Nanobody variants against a Lactobacillus RelE/StbE toxin

The surface this nanobody covers has two parts: the edge of a β-strand near the target's N-terminus, and a neighboring group of helices where lysines lie among hydrophobic side chains. The target is a Lactobacillus mRNA interferase toxin of the RelE/StbE family, from a type II toxin-antitoxin system. Every structure and binding outcome described here is computed, not measured.

Target sequence: MKQVEVYFSPTYKKELKKLKKKNYPIKLITQCLKAIIAQDNKILKKIKHHSLQGNWKGFNEFHPGRLSSNSNLNYDQWIVIYTFSKNKLILTLVSTGNHEILTKHKPKTLLNNKL

Starting nanobody: EVQLVESGGGVVQPGGSLRLSCAASGFTDDFDSVYWYRQAAGIERELIASIYTFGTTSYVKSVKGRFTISRDNSENTMYLQMNSLRAEDTGLYYCAKEGDPPYGDDVIIFEDALYWGQGTLVTVSS

Co-folded model of the target and the binder:
Amino acid sequence: MKQVEVYFSPTYKKELKKLKKKNYPIKLITQCLKAIIAQDNKILKKIKHHSLQGNWKGFNEFHPGRLSSNSNLNYDQWIVIYTFSKNKLILTLVSTGNHEILTKHKPKTLLNNKL
Amino acid sequence: EVQLVESGGGVVQPGGSLRLSCAASGFTDDFDSVYWYRQAAGIERELIASIYTFGTTSYVKSVKGRFTISRDNSENTMYLQMNSLRAEDTGLYYCAKEGDPPYGDDVIIFEDALYWGQGTLVTVSS
């Protein structure tokens, strides 16, 4: 059986805990990961899945809130940042929250906590 | 205790139809997302149909237009309607339901985050 390992960075875990305390529907992250692993283009488009650029080259972003409803405006800014090694079937969740992540974090620091 | 039980498998001729059912028990929530997988002999288990939150469906190319995934939350049951069956559809069919999201672990195997049924066998032969 082909299996995907999912790693959770320490930063991601802290941020997820805060979102859970705010009653964010964190189950949607798991559904998005399923679509990412399955390469389900219909769903990837719905969640605005895309590769990041510049200092974040090699990372991807998606919006879990978009899987719920278009009228759920409280979650439009909610993103998840991850990286994925297809050759090793390893997916690493590095951060979640609003887009301030991209200015407050450095990508190499987030990855080093998993290595 | 969470349980998923598949039924409706059997032997059918090419071009025929089957309806698989997956009954869930031990859940307190409605189905948020549900999946059907199949496993043919010598091949790894593959996702073939999905329902995501608020009813969006998706299918792999090999079954699109022939298979329909659905759910009935009032009965805690999900279904796979299989039409125009082909020999290559032969295999063990599993339903799966999303589990709780992990939030304290350093690493998981993604497939272990789902609840799985035991499978129901579908054989398409003349």

Numbering is sequential along each chain and follows no antibody scheme. In the starting model, the binder's CDR3 runs along the strand, where its D106, I108 and F110 form backbone hydrogen bonds with target F8, V6 and V4. CDR1, CDR2 and several framework residues meet the helical face around target K27, Q31 and K34. Each trial is made from the reference, meaning the best design so far, and compared with it. Replacements are always in the binder.

Trial 1 combines S33I, Y52F and D105F. S33 in CDR1 rests against target Q31, Y52 in CDR2 against target Q31, I43 and L67, and D105 in CDR3 only grazes target F8 and K13. Computed binding goes down sharply. The variant has no reliable placement on the target, so there are no new contacts to show which replacement is responsible.

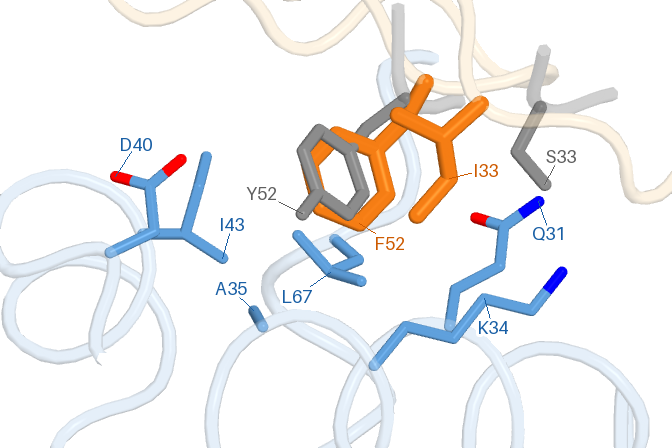
Y52F and S33I near target Q31, K34, I43 and L67, with old side chains in gray, new ones in orange and target residues in blue. Here and below, any dashes link polar atoms that lie close in one sampled model; the description keeps to bonds found in a majority of the models.

Trial 2 makes the single CDR3 replacement Y103S, at a tyrosine that lies against target K20. The predicted effect is strongly negative, and the complex cannot be modelled with confidence. A ring can cover the hydrocarbon part of a lysine, and serine is probably too short to do the same.

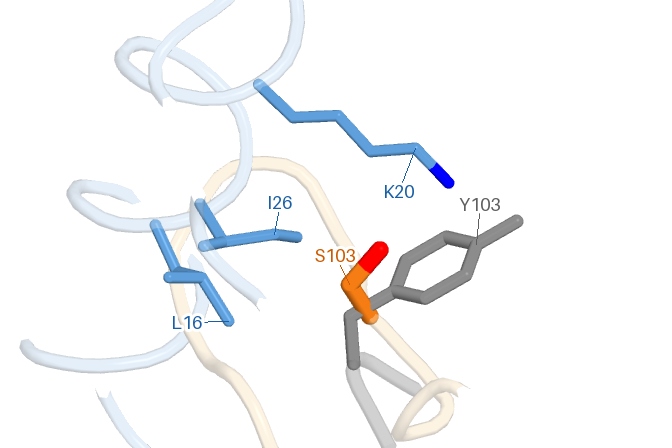
Y103S laid onto the reference pose, beside target L16, K20 and I26.

Trial 3 tests L114F, near the end of CDR3, where the leucine makes only faint contact with target K34. Computed binding goes up by a large margin. The phenylalanine packs against both T30 and K34 of the target, which suggests that the larger, flat side chain covers helix surface that leucine hardly reaches. Elsewhere, binder Y103 gains target L16, while binder S33, T53 and I109 lose their packing with target Q31, L28 and E5, respectively. L114F is carried forward in the new reference.

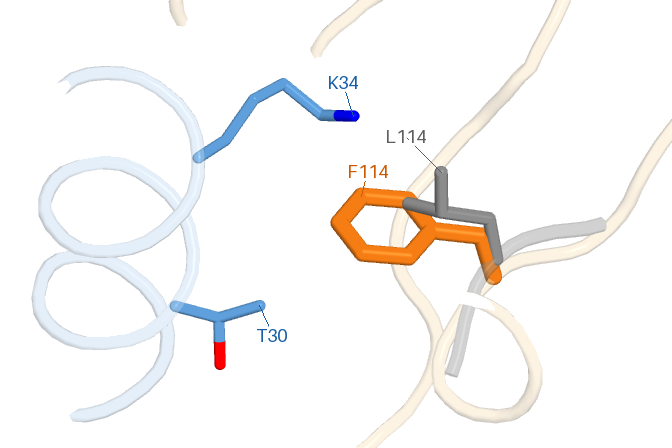
L114F with target T30 and K34.

Trial 4 changes the same position with F114S, replacing the ring that lies on target T30 and K34. The predicted effect is large and negative. Serine keeps no steady contact with the target, and framework E44 loses target M1 and K2, although binder D112 gains a backbone hydrogen bond to target K34. Taken with leucine and phenylalanine, this points to a need for nonpolar bulk at position 114.

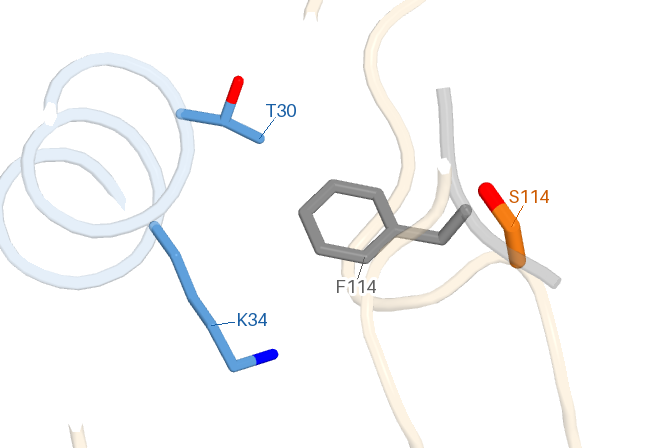
F114S beside target T30 and K34.

Trial 5 brings together E98Y, V107Y and F114E in CDR3. E98 hydrogen-bonds to target Q31, V107 touches target Y7, and F114 covers target T30 and K34. Computed binding goes down steeply. Y98 only brushes target K34 and A38, E114 has no lasting contact, and Y107 still sits on target Y7. The lost hydrogen bond and lost ring are the likelier causes, though neither is isolated here.

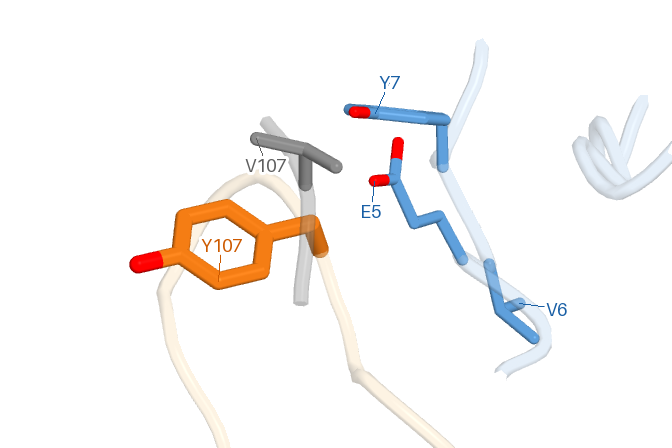
V107Y next to target E5, V6 and Y7.

Trial 6 makes F31W and Y35E in CDR1, along with Y52H. In the reference, F31 touches target P25 and has a backbone hydrogen bond to target Q31, Y35 lies on target K34, and Y52 meets target Q31, I43 and L67. The predicted effect is strongly negative. E35 forms a salt bridge with target K34, but W31 has no steady contact and H52 scarcely reaches target Q31. The new charge pair apparently cannot offset what is lost around it.

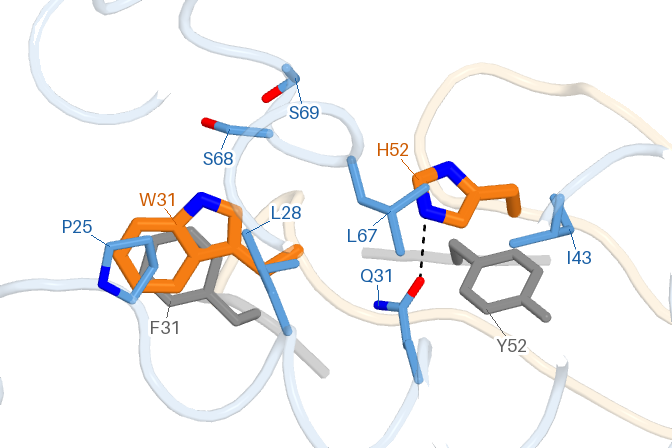
Y52H and F31W among target P25, Q31, I43 and L67.

Trial 7 is S58K, at a CDR2 serine that hydrogen-bonds to target D40 and touches target I43. Computed binding goes far down, with no dependable pose. Lysine could in principle pair with the aspartate, but it is much longer than serine and brings positive charge near target K42. The site may suit a short hydrogen-bond donor better.

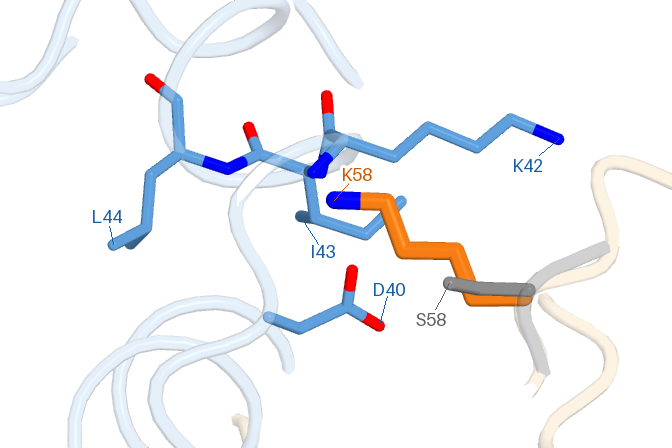
S58K laid onto the reference pose, near target D40, K42 and I43.

Trial 8 combines Y52L, V107I and F110Y. Y52 contacts target Q31, I43 and L67, and V107 contacts target Y7. F110 sits between strand and helix, among target V4, V6, T30, L33, K34 and I37. The predicted effect is negative and large, and the binder's position is uncertain. A hydroxyl could be costly in the mostly nonpolar site around position 110, but losing the ring at 52 is also a plausible cause.

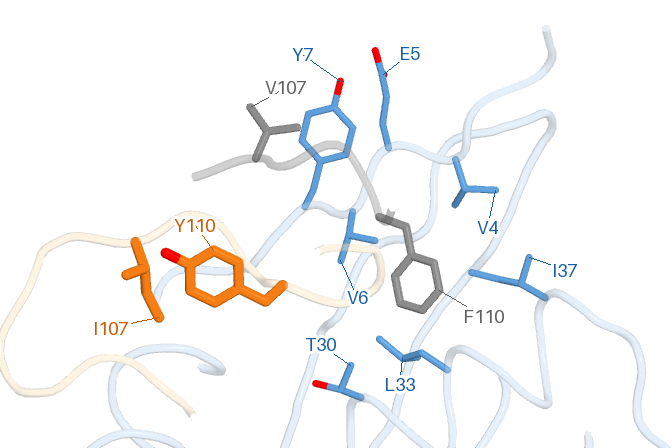
F110Y and V107I laid onto the reference pose, with target V4, V6, Y7, L33 and I37.

Trial 9 makes F54Y, G104I and F110Q. F54 in CDR2 touches target L28, S68 and S69, G104 in CDR3 grazes target K13, and F110 occupies the hydrophobic site between strand and helix. Computed binding goes down heavily, and no trustworthy complex emerges. A polar amide among aliphatic side chains is a likely liability, although replacing glycine may also restrict the loop's shape.

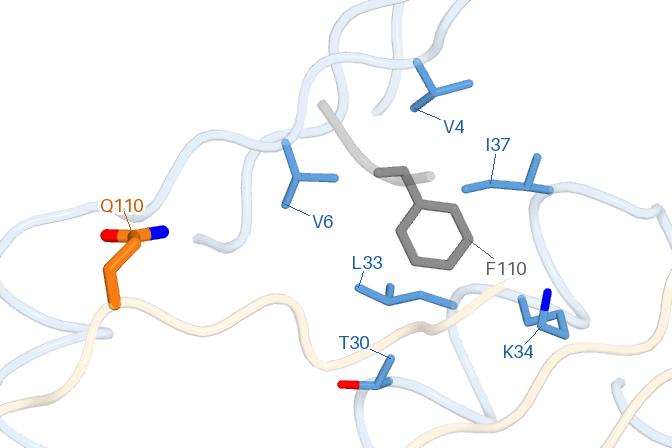
F110Q laid onto the reference pose, among target V4, V6, L33 and I37.

Trial 10 tests Y52W, F54H and I108R. Y52 lies on target Q31, I43 and L67, and F54 on target L28, S68 and S69. I108 pairs its backbone with target V6 and packs against target F8. The predicted effect is strongly negative. W52 finds target Q31, K34, A35 and I43, but H54 keeps only target S69, and R108 merely skims the strand without the backbone bond. Disturbed strand pairing and thinner packing at 54 may outweigh anything tryptophan adds.

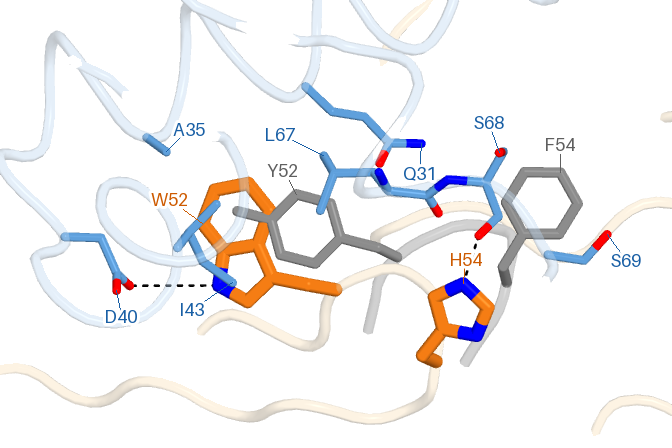
Y52W and F54H near target Q31, A35, I43, L67 and S69.

Trial 11 joins F31I, D106Y and F114I. F31 contacts target P25 and Q31, D106 has a backbone bond to target F8 and a salt bridge with target K13, and F114 covers target T30 and K34. Computed binding goes down by a wide margin, leaving no reliable pose to inspect. Tyrosine cannot keep the salt bridge, and isoleucine at 114 may fall short as leucine does, so several causes are possible.

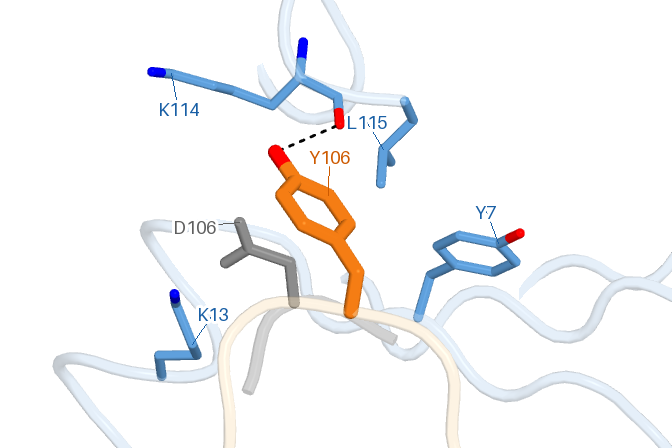
D106Y with target Y7 and K13.

Trial 12 is E98L alone, at the glutamate that packs against and hydrogen-bonds to target Q31. The predicted effect is sharply negative, and the model cannot place the binder securely. Leucine has no side-chain acceptor for the glutamine's amide, so the polar end of E98 probably matters, as trial 5 also suggests.

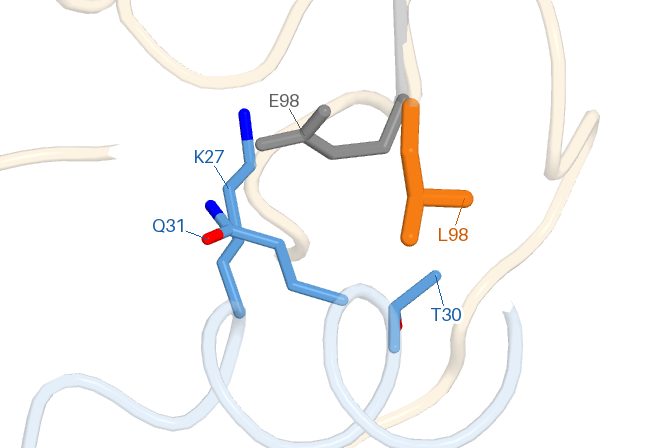
E98L laid onto the reference pose, beside target K27, T30 and Q31.

Trial 13 combines Y35E, T53H and F110I. Y35 rests on target K34, T53 in CDR2 hydrogen-bonds to target Q31, and F110 fills the hydrophobic site while its backbone pairs with target V4. Computed binding is essentially unchanged, and the reference stays. I110 loses that backbone bond but keeps target T30, L33 and I37, while E35 and H53 make only glancing contacts. Binder F54 trades target S68 for K46 and L67, and binder T56 gains target K42. Another hydrophobic residue thus seems tolerable at 110, at least in this combination, where the shifted CDR2 contacts may compensate.

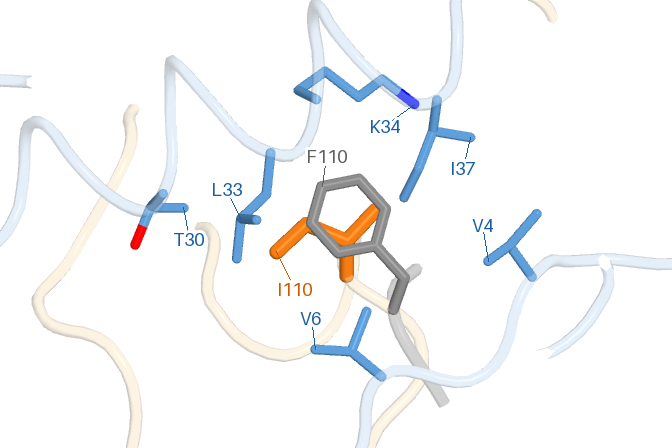
F110I among target V4, V6, T30, L33 and I37.

Trial 14 makes F110S on its own, at the ring surrounded by target V4, V6, T30, L33, K34 and I37. The predicted effect is strongly negative, with no credible pose. Serine has the same backbone groups for strand pairing, so the likely cause is the hydrophobic site left unfilled.

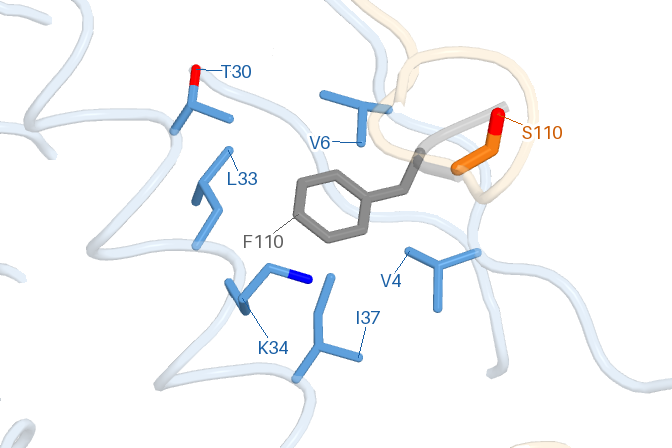
F110S laid onto the reference pose, with target V4, V6, T30, L33 and I37.

Trial 15 tests F54Y, D105E and D106I. F54 touches target L28, S68 and S69, D105 lies at the fringe of target F8 and K13, and D106 bonds to both of those residues. Computed binding goes down greatly, and the arrangement of the complex is unresolved. As in trial 11, the acid that pairs with target K13 is gone, but F54Y is shared with trial 9 and cannot be ruled out.

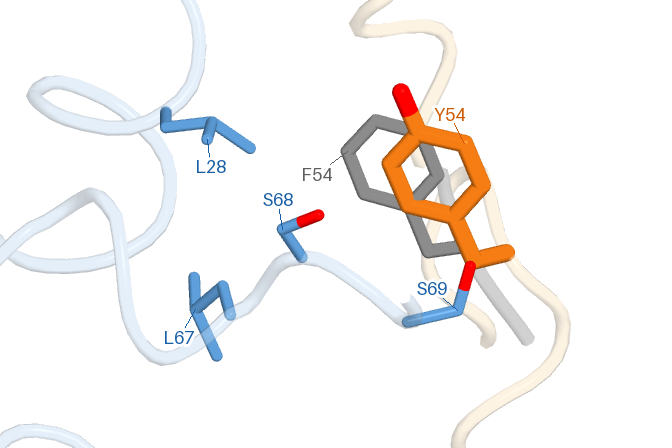
F54Y laid onto the reference pose, near target L28, L67, S68 and S69.

Trial 16 places P101R, D105F and I108Y in CDR3. P101 sits against target I26 and K27, D105 is in marginal contact with target F8 and K13, and I108 engages target V6 and F8. The predicted effect is large and negative. Without a dependable pose, the contacts offer no explanation. Arginine might be repelled by target K27, or tyrosine might crowd the strand.

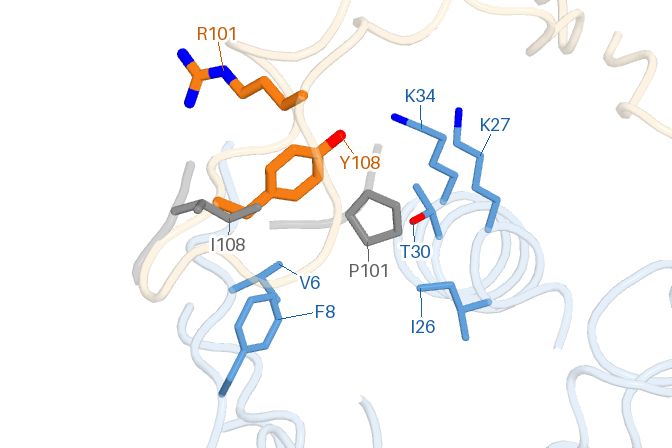
I108Y and P101R with target V6, F8, I26 and K27.

Trial 17 makes D29L, F31D and S58K. D29 in CDR1 forms a salt bridge with target K27, F31 contacts target P25 and Q31, and S58 contacts target D40 and I43. Computed binding goes down sharply. K58 does form a salt bridge with target D40, but L29 and D31 hold no steady contact. Target Q31 gains a hydrogen bond from binder S33 while losing binder Y52 and T53. These scattered losses probably outweigh the new charge pair, and S58K is already unfavorable alone.

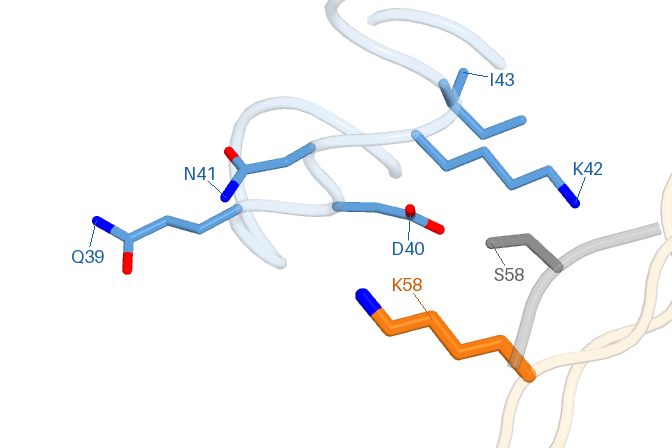
S58K beside target D40, K42 and I43.

Trial 18 combines Y35D, P101F and V107Y. Y35 lies on target K34, P101 on target I26 and K27, and V107 on target Y7. Computed binding goes up, and all three replacements enter the reference. D35 keeps contact with target K34 and adds a salt bridge, F101 reaches target F8, T30 and L91, and Y107 spans target E5 and Y7. Target K34 also gains binder S50 and Y52 as partners while losing its hydrogen bond to binder Y37. Charge pairing and wider aromatic packing are plausible reasons, but no replacement can be credited alone. V107Y and an acid at 35 each also occur in variants with much weaker predicted binding.

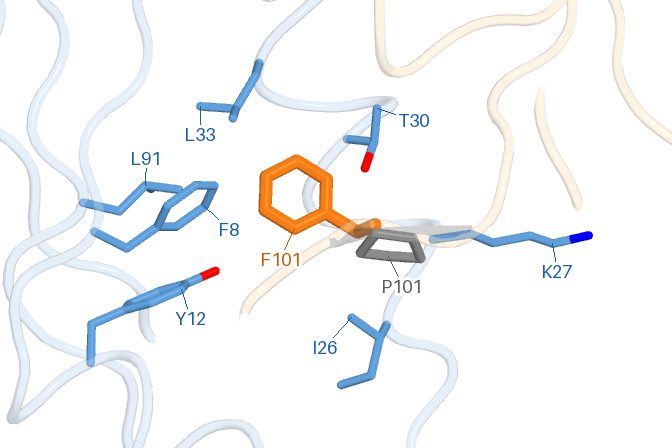
P101F among target F8, I26, K27, T30 and L91.

The best design overall carries Y35D, P101F, V107Y and L114F. Its computed binding is far above that of the start, and its interface is predicted with confidence, although binder K97 sits close to the like charge of target K27.

Final nanobody: EVQLVESGGGVVQPGGSLRLSCAASGFTDDFDSVDWYRQAAGIERELIASIYTFGTTSYVKSVKGRFTISRDNSENTMYLQMNSLRAEDTGLYYCAKEGDFPYGDDYIIFEDAFYWGQGTLVTVSS

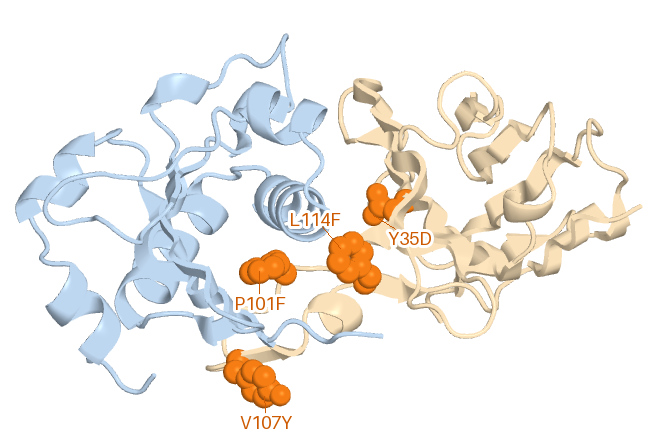
The whole final complex, with the target in pale blue, the binder in pale orange and side chains that differ from the start as orange spheres.

Against this target, the predictions favor a CDR3 that pairs with the strand edge through binder positions 106, 108 and 110 and covers the adjoining helices with large side chains. Single replacements give the firmest support to phenylalanine at 114 over target T30 and K34, tyrosine at 103 against target K20, glutamate at 98 for target Q31, and serine at 58 for target D40. Position 110 calls for hydrophobic bulk, with phenylalanine retained and isoleucine tolerated in one combination.

Grouped replacements give weaker support to aspartate at 35 for target K34, aromatic rings at 101 and 107, and keeping binder F31, Y52, F54, D106 and I108. The predictions disfavor small polar residues at 103, 110 and 114, leucine at 98 and lysine at 58. They favor an added salt bridge only where the surrounding packing and the hydrogen bonds to target Q31 largely survive.